# Side-chain swaps in a minibinder against a DUF2007 domain

A phenylalanine near the start of a helix is the landmark of this site on the DUF2007 domain-containing protein from an Armatimonadota bacterium. In the starting complex, several side chains of an 88-residue helical minibinder gathered around its ring. All structures and binding effects here were computed rather than measured, and may be mistaken.

Target sequence: MEEDVCGQGENLVVVFRAPDEFTANIVRGLLVGEDIPVVIESRQVAMYDGALTMGEGFWGNLVVPEQYAAAAKEIIRVYQEKQPIEPDD

Starting binder: QSIKELFFELYLVILAQAKRKGGKDKGLLALVENYKMLRKDIGNKKYRRRFIQSILVFLERNKKKEDPVVIARMTRLADRIMAAMRAQ

The binder's helix 2 lay along the target from Phe22 to Asp35. Helix 3 reached from the target's Asp20 to Tyr79 and Lys82, and helix 4 met the loop carrying Pro84. Each mutant was compared with the parent sequence, meaning the best design up to that point.

## p.Met82Trp

For this binder, p.Met82Trp was predicted to hinder binding. The binder's Met82, in helix 4, had rested on the target's Pro84. Tryptophan kept that contact and reached Glu86, but the binder's Ile52 and Gln53 left Pro84, and its Met85 left the target's Ile85. The bulky ring probably displaced its neighbours from the loop.

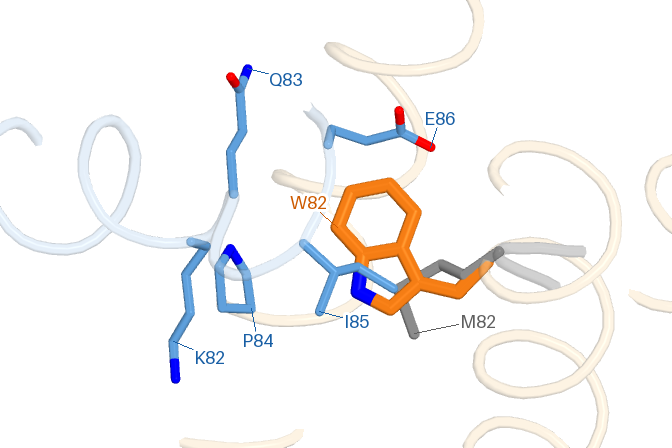
Close-up of p.Met82Trp by the target's Lys82 to Glu86, with the old side chain gray, the new one orange and target residues blue. These views use one predicted model apiece and draw its polar contacts as dashes; the description keeps to bonds found in a majority of the models.

## p.Arg61Asn

The p.Arg61Asn mutant seemed, in the model, to bind less strongly than the parent sequence. Arginine in helix 3 had formed a salt bridge with the target's Glu34 and lain against both Glu34 and Ile75. Short, neutral asparagine offered only a hydrogen bond to Glu34, apparently a poor exchange.

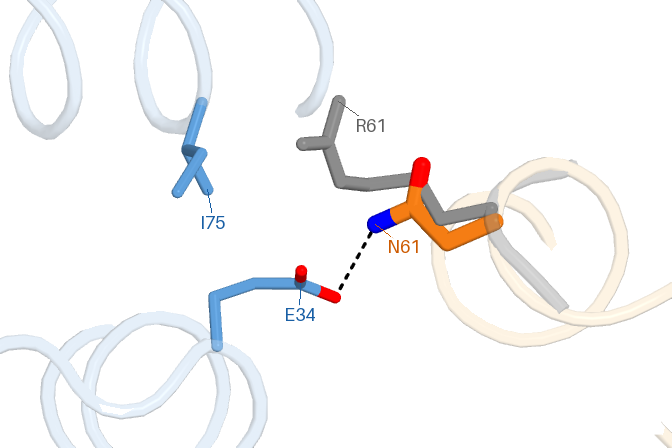
The p.Arg61Asn swap with the target's Glu34 and Ile75.

## p.Leu38Asn

With p.Leu38Asn introduced, the computed verdict was severe impairment. Asparagine, like the leucine it replaced in helix 2, touched the target's Phe22. The surroundings shifted, however: the binder's Met37 left the ring, Lys46 met it, and Tyr47 reached the target's Ile26. A small polar amide was probably a poor cover for an aromatic surface.

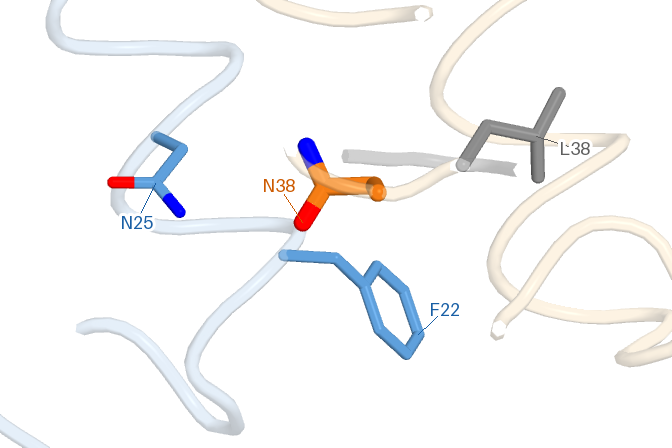
The p.Leu38Asn swap by the target's Phe22 and Asn25, with the old binder laid onto the new pose.

## p.Ala30Lys

Judged against the parent sequence, the predicted hold of p.Ala30Lys was far looser. Alanine in helix 2 had sat against the target's Gly29, whose lack of a side chain lets helices approach closely. Lysine may not have fitted, although the mutant could not be placed reliably enough to confirm this.

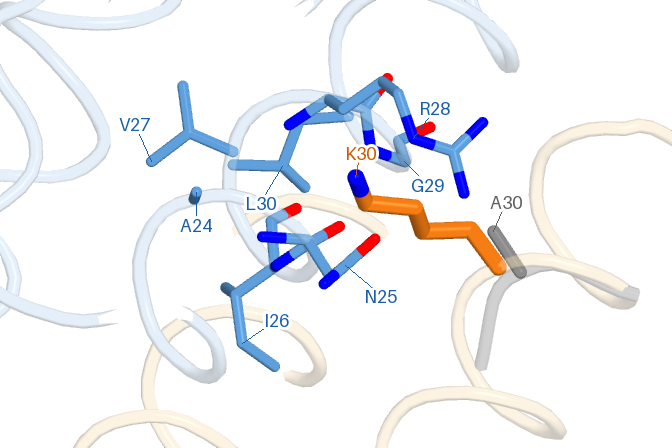
The p.Ala30Lys mutant laid onto the earlier pose, beside the target's Ala24 to Leu30.

## p.Asn34Asp

Applied to the parent sequence, p.Asn34Asp strongly disfavored predicted binding. Asparagine in helix 2 had leaned on the target's Ile26. Aspartate is similar in size, so the likely problem was a charge beside a hydrophobic residue on an acidic target. The mutant's placement was too uncertain to assign new contacts.

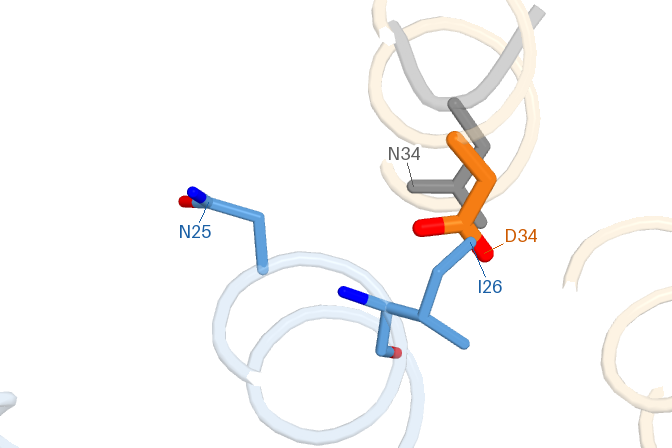
The p.Asn34Asp mutant laid onto the earlier pose, beside the target's Asn25 and Ile26.

## p.Tyr47Glu

The swap p.Tyr47Glu was expected to hinder binding. Both residues touched the target's Phe22 from helix 3, but glutamate lacked an aromatic face and brought negative charge toward the region of the target's Asp20. Either difference could have been responsible.

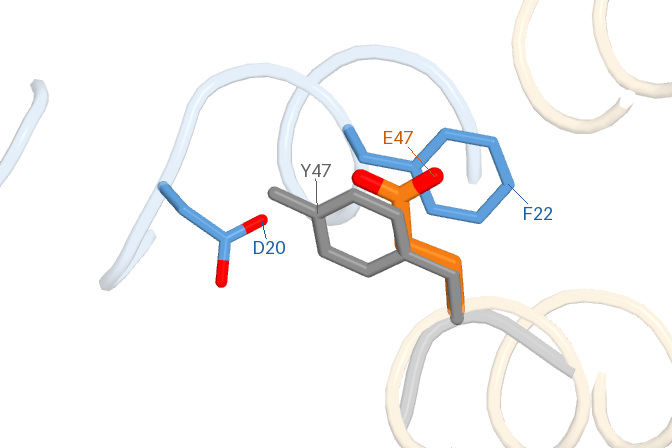
The p.Tyr47Glu swap with the target's Asp20 and Phe22.

## p.Leu38Phe

The p.Leu38Phe mutant was predicted to bind about as strongly as the parent sequence, which was retained. Phenylalanine preserved the contact with the target's Phe22, and the binder's Phe51 joined in. A larger hydrophobic group thus appeared acceptable, though no more useful.

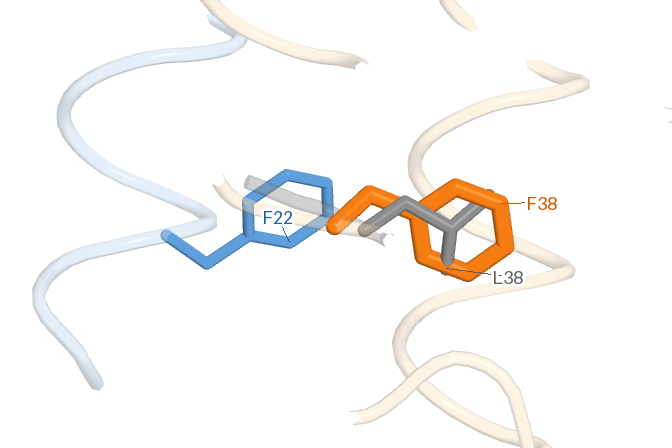
The p.Leu38Phe swap with the target's Phe22.

## p.Gln53Asn

For p.Gln53Asn, the modelled verdict was a large impairment. Glutamine in helix 3 had hydrogen-bonded to the backbone of the target's Tyr79 and Lys82 while touching both and Pro84. Asparagine kept the packing and added Gln83, but lost the hydrogen bonds, presumably because it was one carbon shorter. Contacts elsewhere also shifted, with the binder's Met85 leaving the target's Ile85.

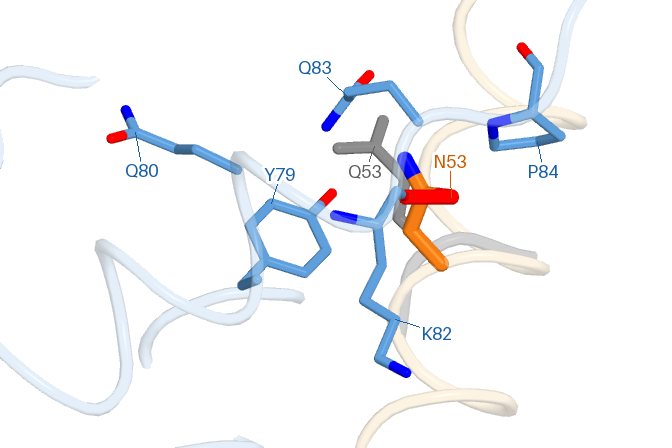
The p.Gln53Asn swap among the target's Tyr79, Gln80, Lys82, Gln83 and Pro84.

## p.Arg61Asp

The computed hold of p.Arg61Asp was looser than that of the parent sequence. The salt bridge to the target's Glu34 gave way to two neighbouring negative charges, and contact with Ile75 vanished. The binder's Arg50 and Val57 also lost packing against the target's Thr23 and Val78, respectively. Together with the asparagine mutant, this suggested a preference for a long, positive side chain.

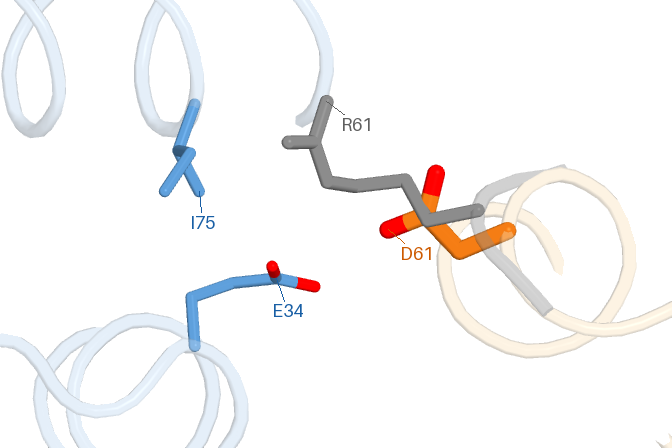
The p.Arg61Asp swap with the target's Glu34 and Ile75.

## p.Gln53Trp

Introducing p.Gln53Trp heavily disfavored binding in the prediction, and no dependable arrangement of the complex emerged. Tryptophan could not be expected to reproduce glutamine's hydrogen bonds to the target backbone, and its double ring may have been too large for the space by Tyr79 and Lys82.

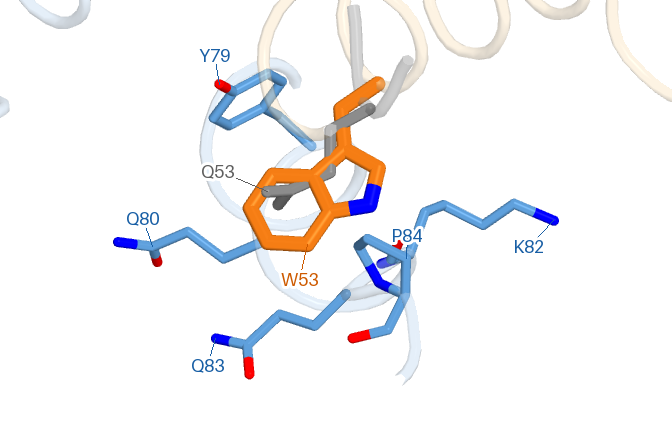
The p.Gln53Trp swap with the target's Tyr79, Gln80, Lys82, Gln83 and Pro84.

## p.Arg50Trp

For this binder, p.Arg50Trp was computed to hinder binding greatly. Arginine in helix 3 had paired with the target's Asp20, hydrogen-bonded to Thr23, and touched Phe22 and Thr23. Tryptophan kept the packing, reached Phe16 and Tyr79, and made a backbone hydrogen bond with Tyr79. These gains, and others along helices 3 and 4, apparently could not replace arginine's polar interactions.

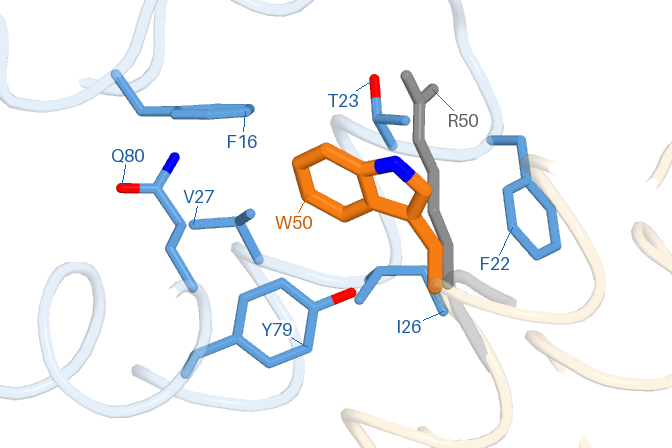
The p.Arg50Trp swap among target residues including Phe16, Phe22, Thr23 and Tyr79.

## p.Arg49Leu

The p.Arg49Leu mutant seemed, by prediction, to bind far less strongly than the parent sequence. Leucine still met the target's Pro84 from helix 3. However, the binder's Gln53 moved from Pro84 to Gln83 and lost its hydrogen bond to the target's Lys82, while Met85 lost the target's Ile85. Arginine may have helped position this acidic tail.

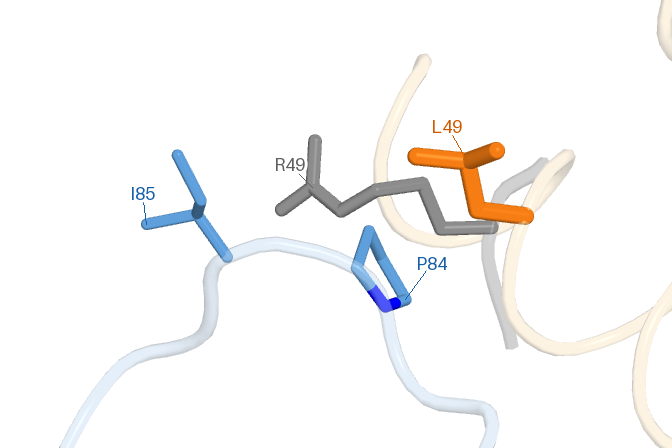
The p.Arg49Leu swap with the target's Pro84 and Ile85.

## p.Gln53Phe

With p.Gln53Phe, the predicted verdict was essentially no change, and glutamine was kept. Phenylalanine lay against the target's Tyr79, Lys82 and Gln83 without the backbone hydrogen bonds. Elsewhere, the binder's Asn34 gained a hydrogen bond to the backbone of the target's Asn25, while its Lys26 lost the salt bridge to Asp35. A single aromatic ring perhaps compensated through packing, where asparagine was too small and tryptophan too large.

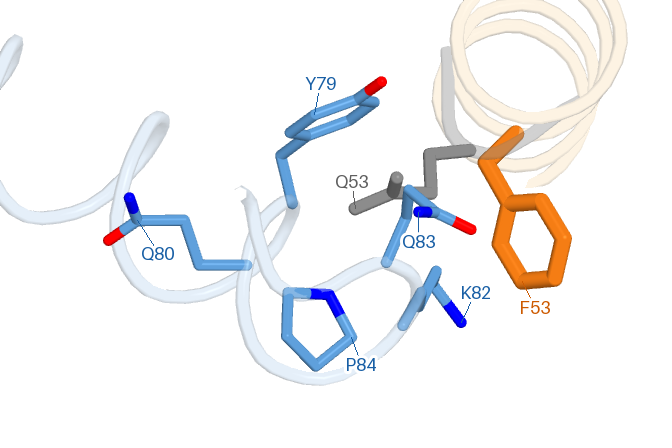
The p.Gln53Phe swap with the target's Tyr79, Gln80, Lys82, Gln83 and Pro84.

## p.Leu38Ile

Against the parent sequence, the modelled hold of p.Leu38Ile was much looser. Isoleucine still touched the target's Phe22, so the contacts did not explain the result. Its branch next to the backbone, absent from leucine and phenylalanine, may have suited the helix or the local fit poorly.

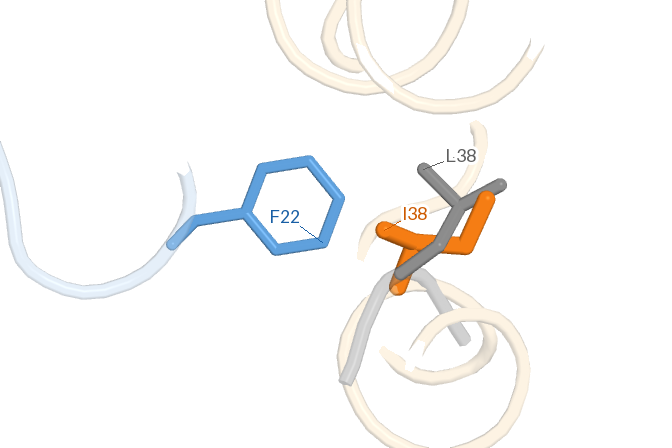
The p.Leu38Ile swap with the target's Phe22.

## p.Leu38Lys

Applied to the parent sequence, p.Leu38Lys disfavored computed binding. Lysine reached the target's Phe22, but the binder's Arg50 stopped packing against Thr23. Its flexible carbon chain may have partly imitated leucine, which would explain a smaller penalty than with asparagine or isoleucine.

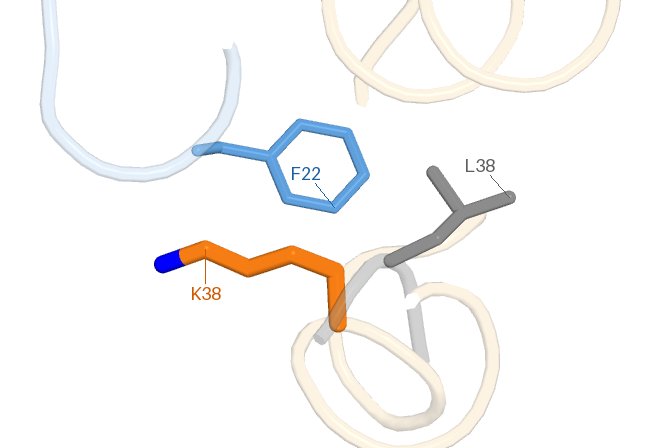
The p.Leu38Lys swap with the target's Phe22.

## p.Met82Ile

The swap p.Met82Ile was predicted to help binding, and this mutant became the parent sequence. Isoleucine touched the target's Pro84 just as methionine had, so the contacts alone gave no explanation. A compact, less flexible side chain may have seated against the proline without the disturbance seen with tryptophan.

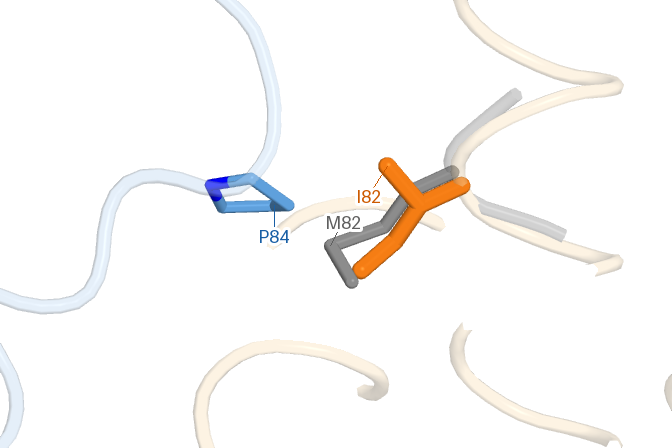
The p.Met82Ile swap with the target's Pro84.

## p.Ala30Asp

In the model, p.Ala30Asp seemed to bind far less strongly than the parent sequence, now carrying Ile82. Aspartate remained against the target's Gly29, but the binder's Lys26 lost the target's Val32, and Val57 lost Val78. Since both charges had fared badly here, the gap probably required a small, uncharged residue.

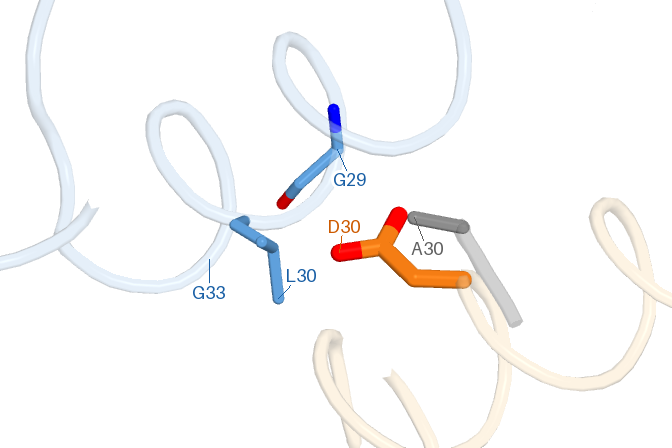
The p.Ala30Asp swap with the target's Gly29, Leu30 and Gly33.

## p.Phe8Arg

With p.Phe8Arg introduced, the computed verdict was improvement, and the swap was carried forward. Neither residue at this helix 1 position made lasting contact with the target, although the binder's Met37 gained the target's Glu21. The effect was presumably indirect, perhaps through the binder's fold or added positive charge near an acidic partner.

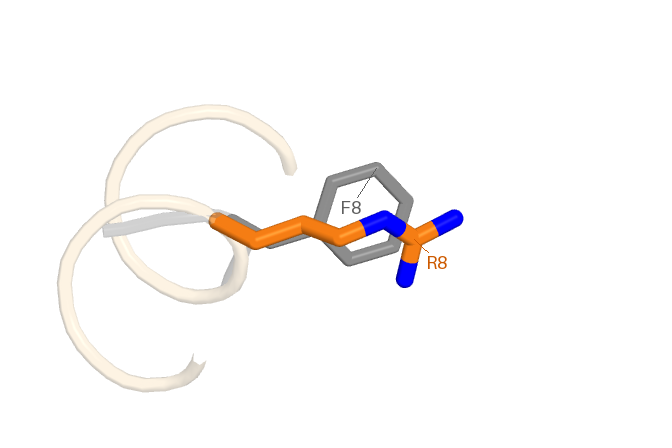
The p.Phe8Arg swap, with no target residue near enough to be drawn.

## The resulting design and the preferences of the site

The best design was p.Phe8Arg/p.Met82Ile. It was predicted to bind far better than the starting binder, with a confidently modelled interface.

Final binder: QSIKELFRELYLVILAQAKRKGGKDKGLLALVENYKMLRKDIGNKKYRRRFIQSILVFLERNKKKEDPVVIARMTRLADRIIAAMRAQ

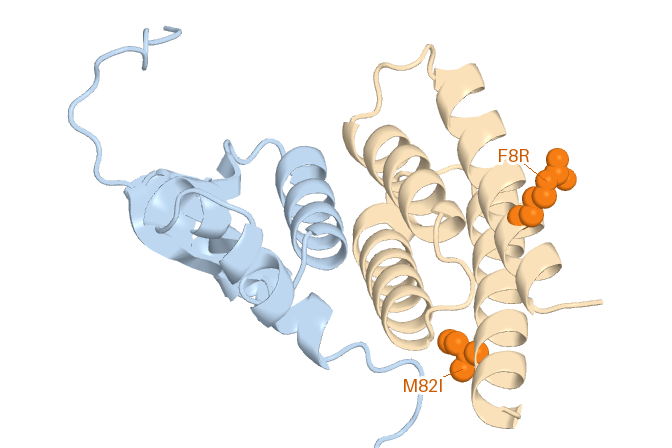
The whole final complex, with the target pale blue, the binder pale orange and the changed side chains as orange spheres.

The predictions favored hydrophobic cover for the target's Phe22, supplied by leucine or phenylalanine at binder position 38 and tyrosine at 47. They also favored small alanine at 30 against the target's Gly29, and neutral asparagine at 34 against Ile26. Arginines at binder positions 50 and 61 suited the target's Asp20 and Glu34. Along the target's Tyr79 to Pro84, the preferred binder residues were arginine at 49, glutamine or phenylalanine at 53, and compact isoleucine at 82. Away from the interface, arginine was preferred to phenylalanine at 8.

The changes to avoid, on these predictions, were acidic residues at binder positions 30, 34, 47 and 61, lysine at 30, and tryptophan at 50, 53 or 82. Shortening the side chains at 53 and 61 was also disfavored, as were leucine at 49 and isoleucine or polar residues at 38.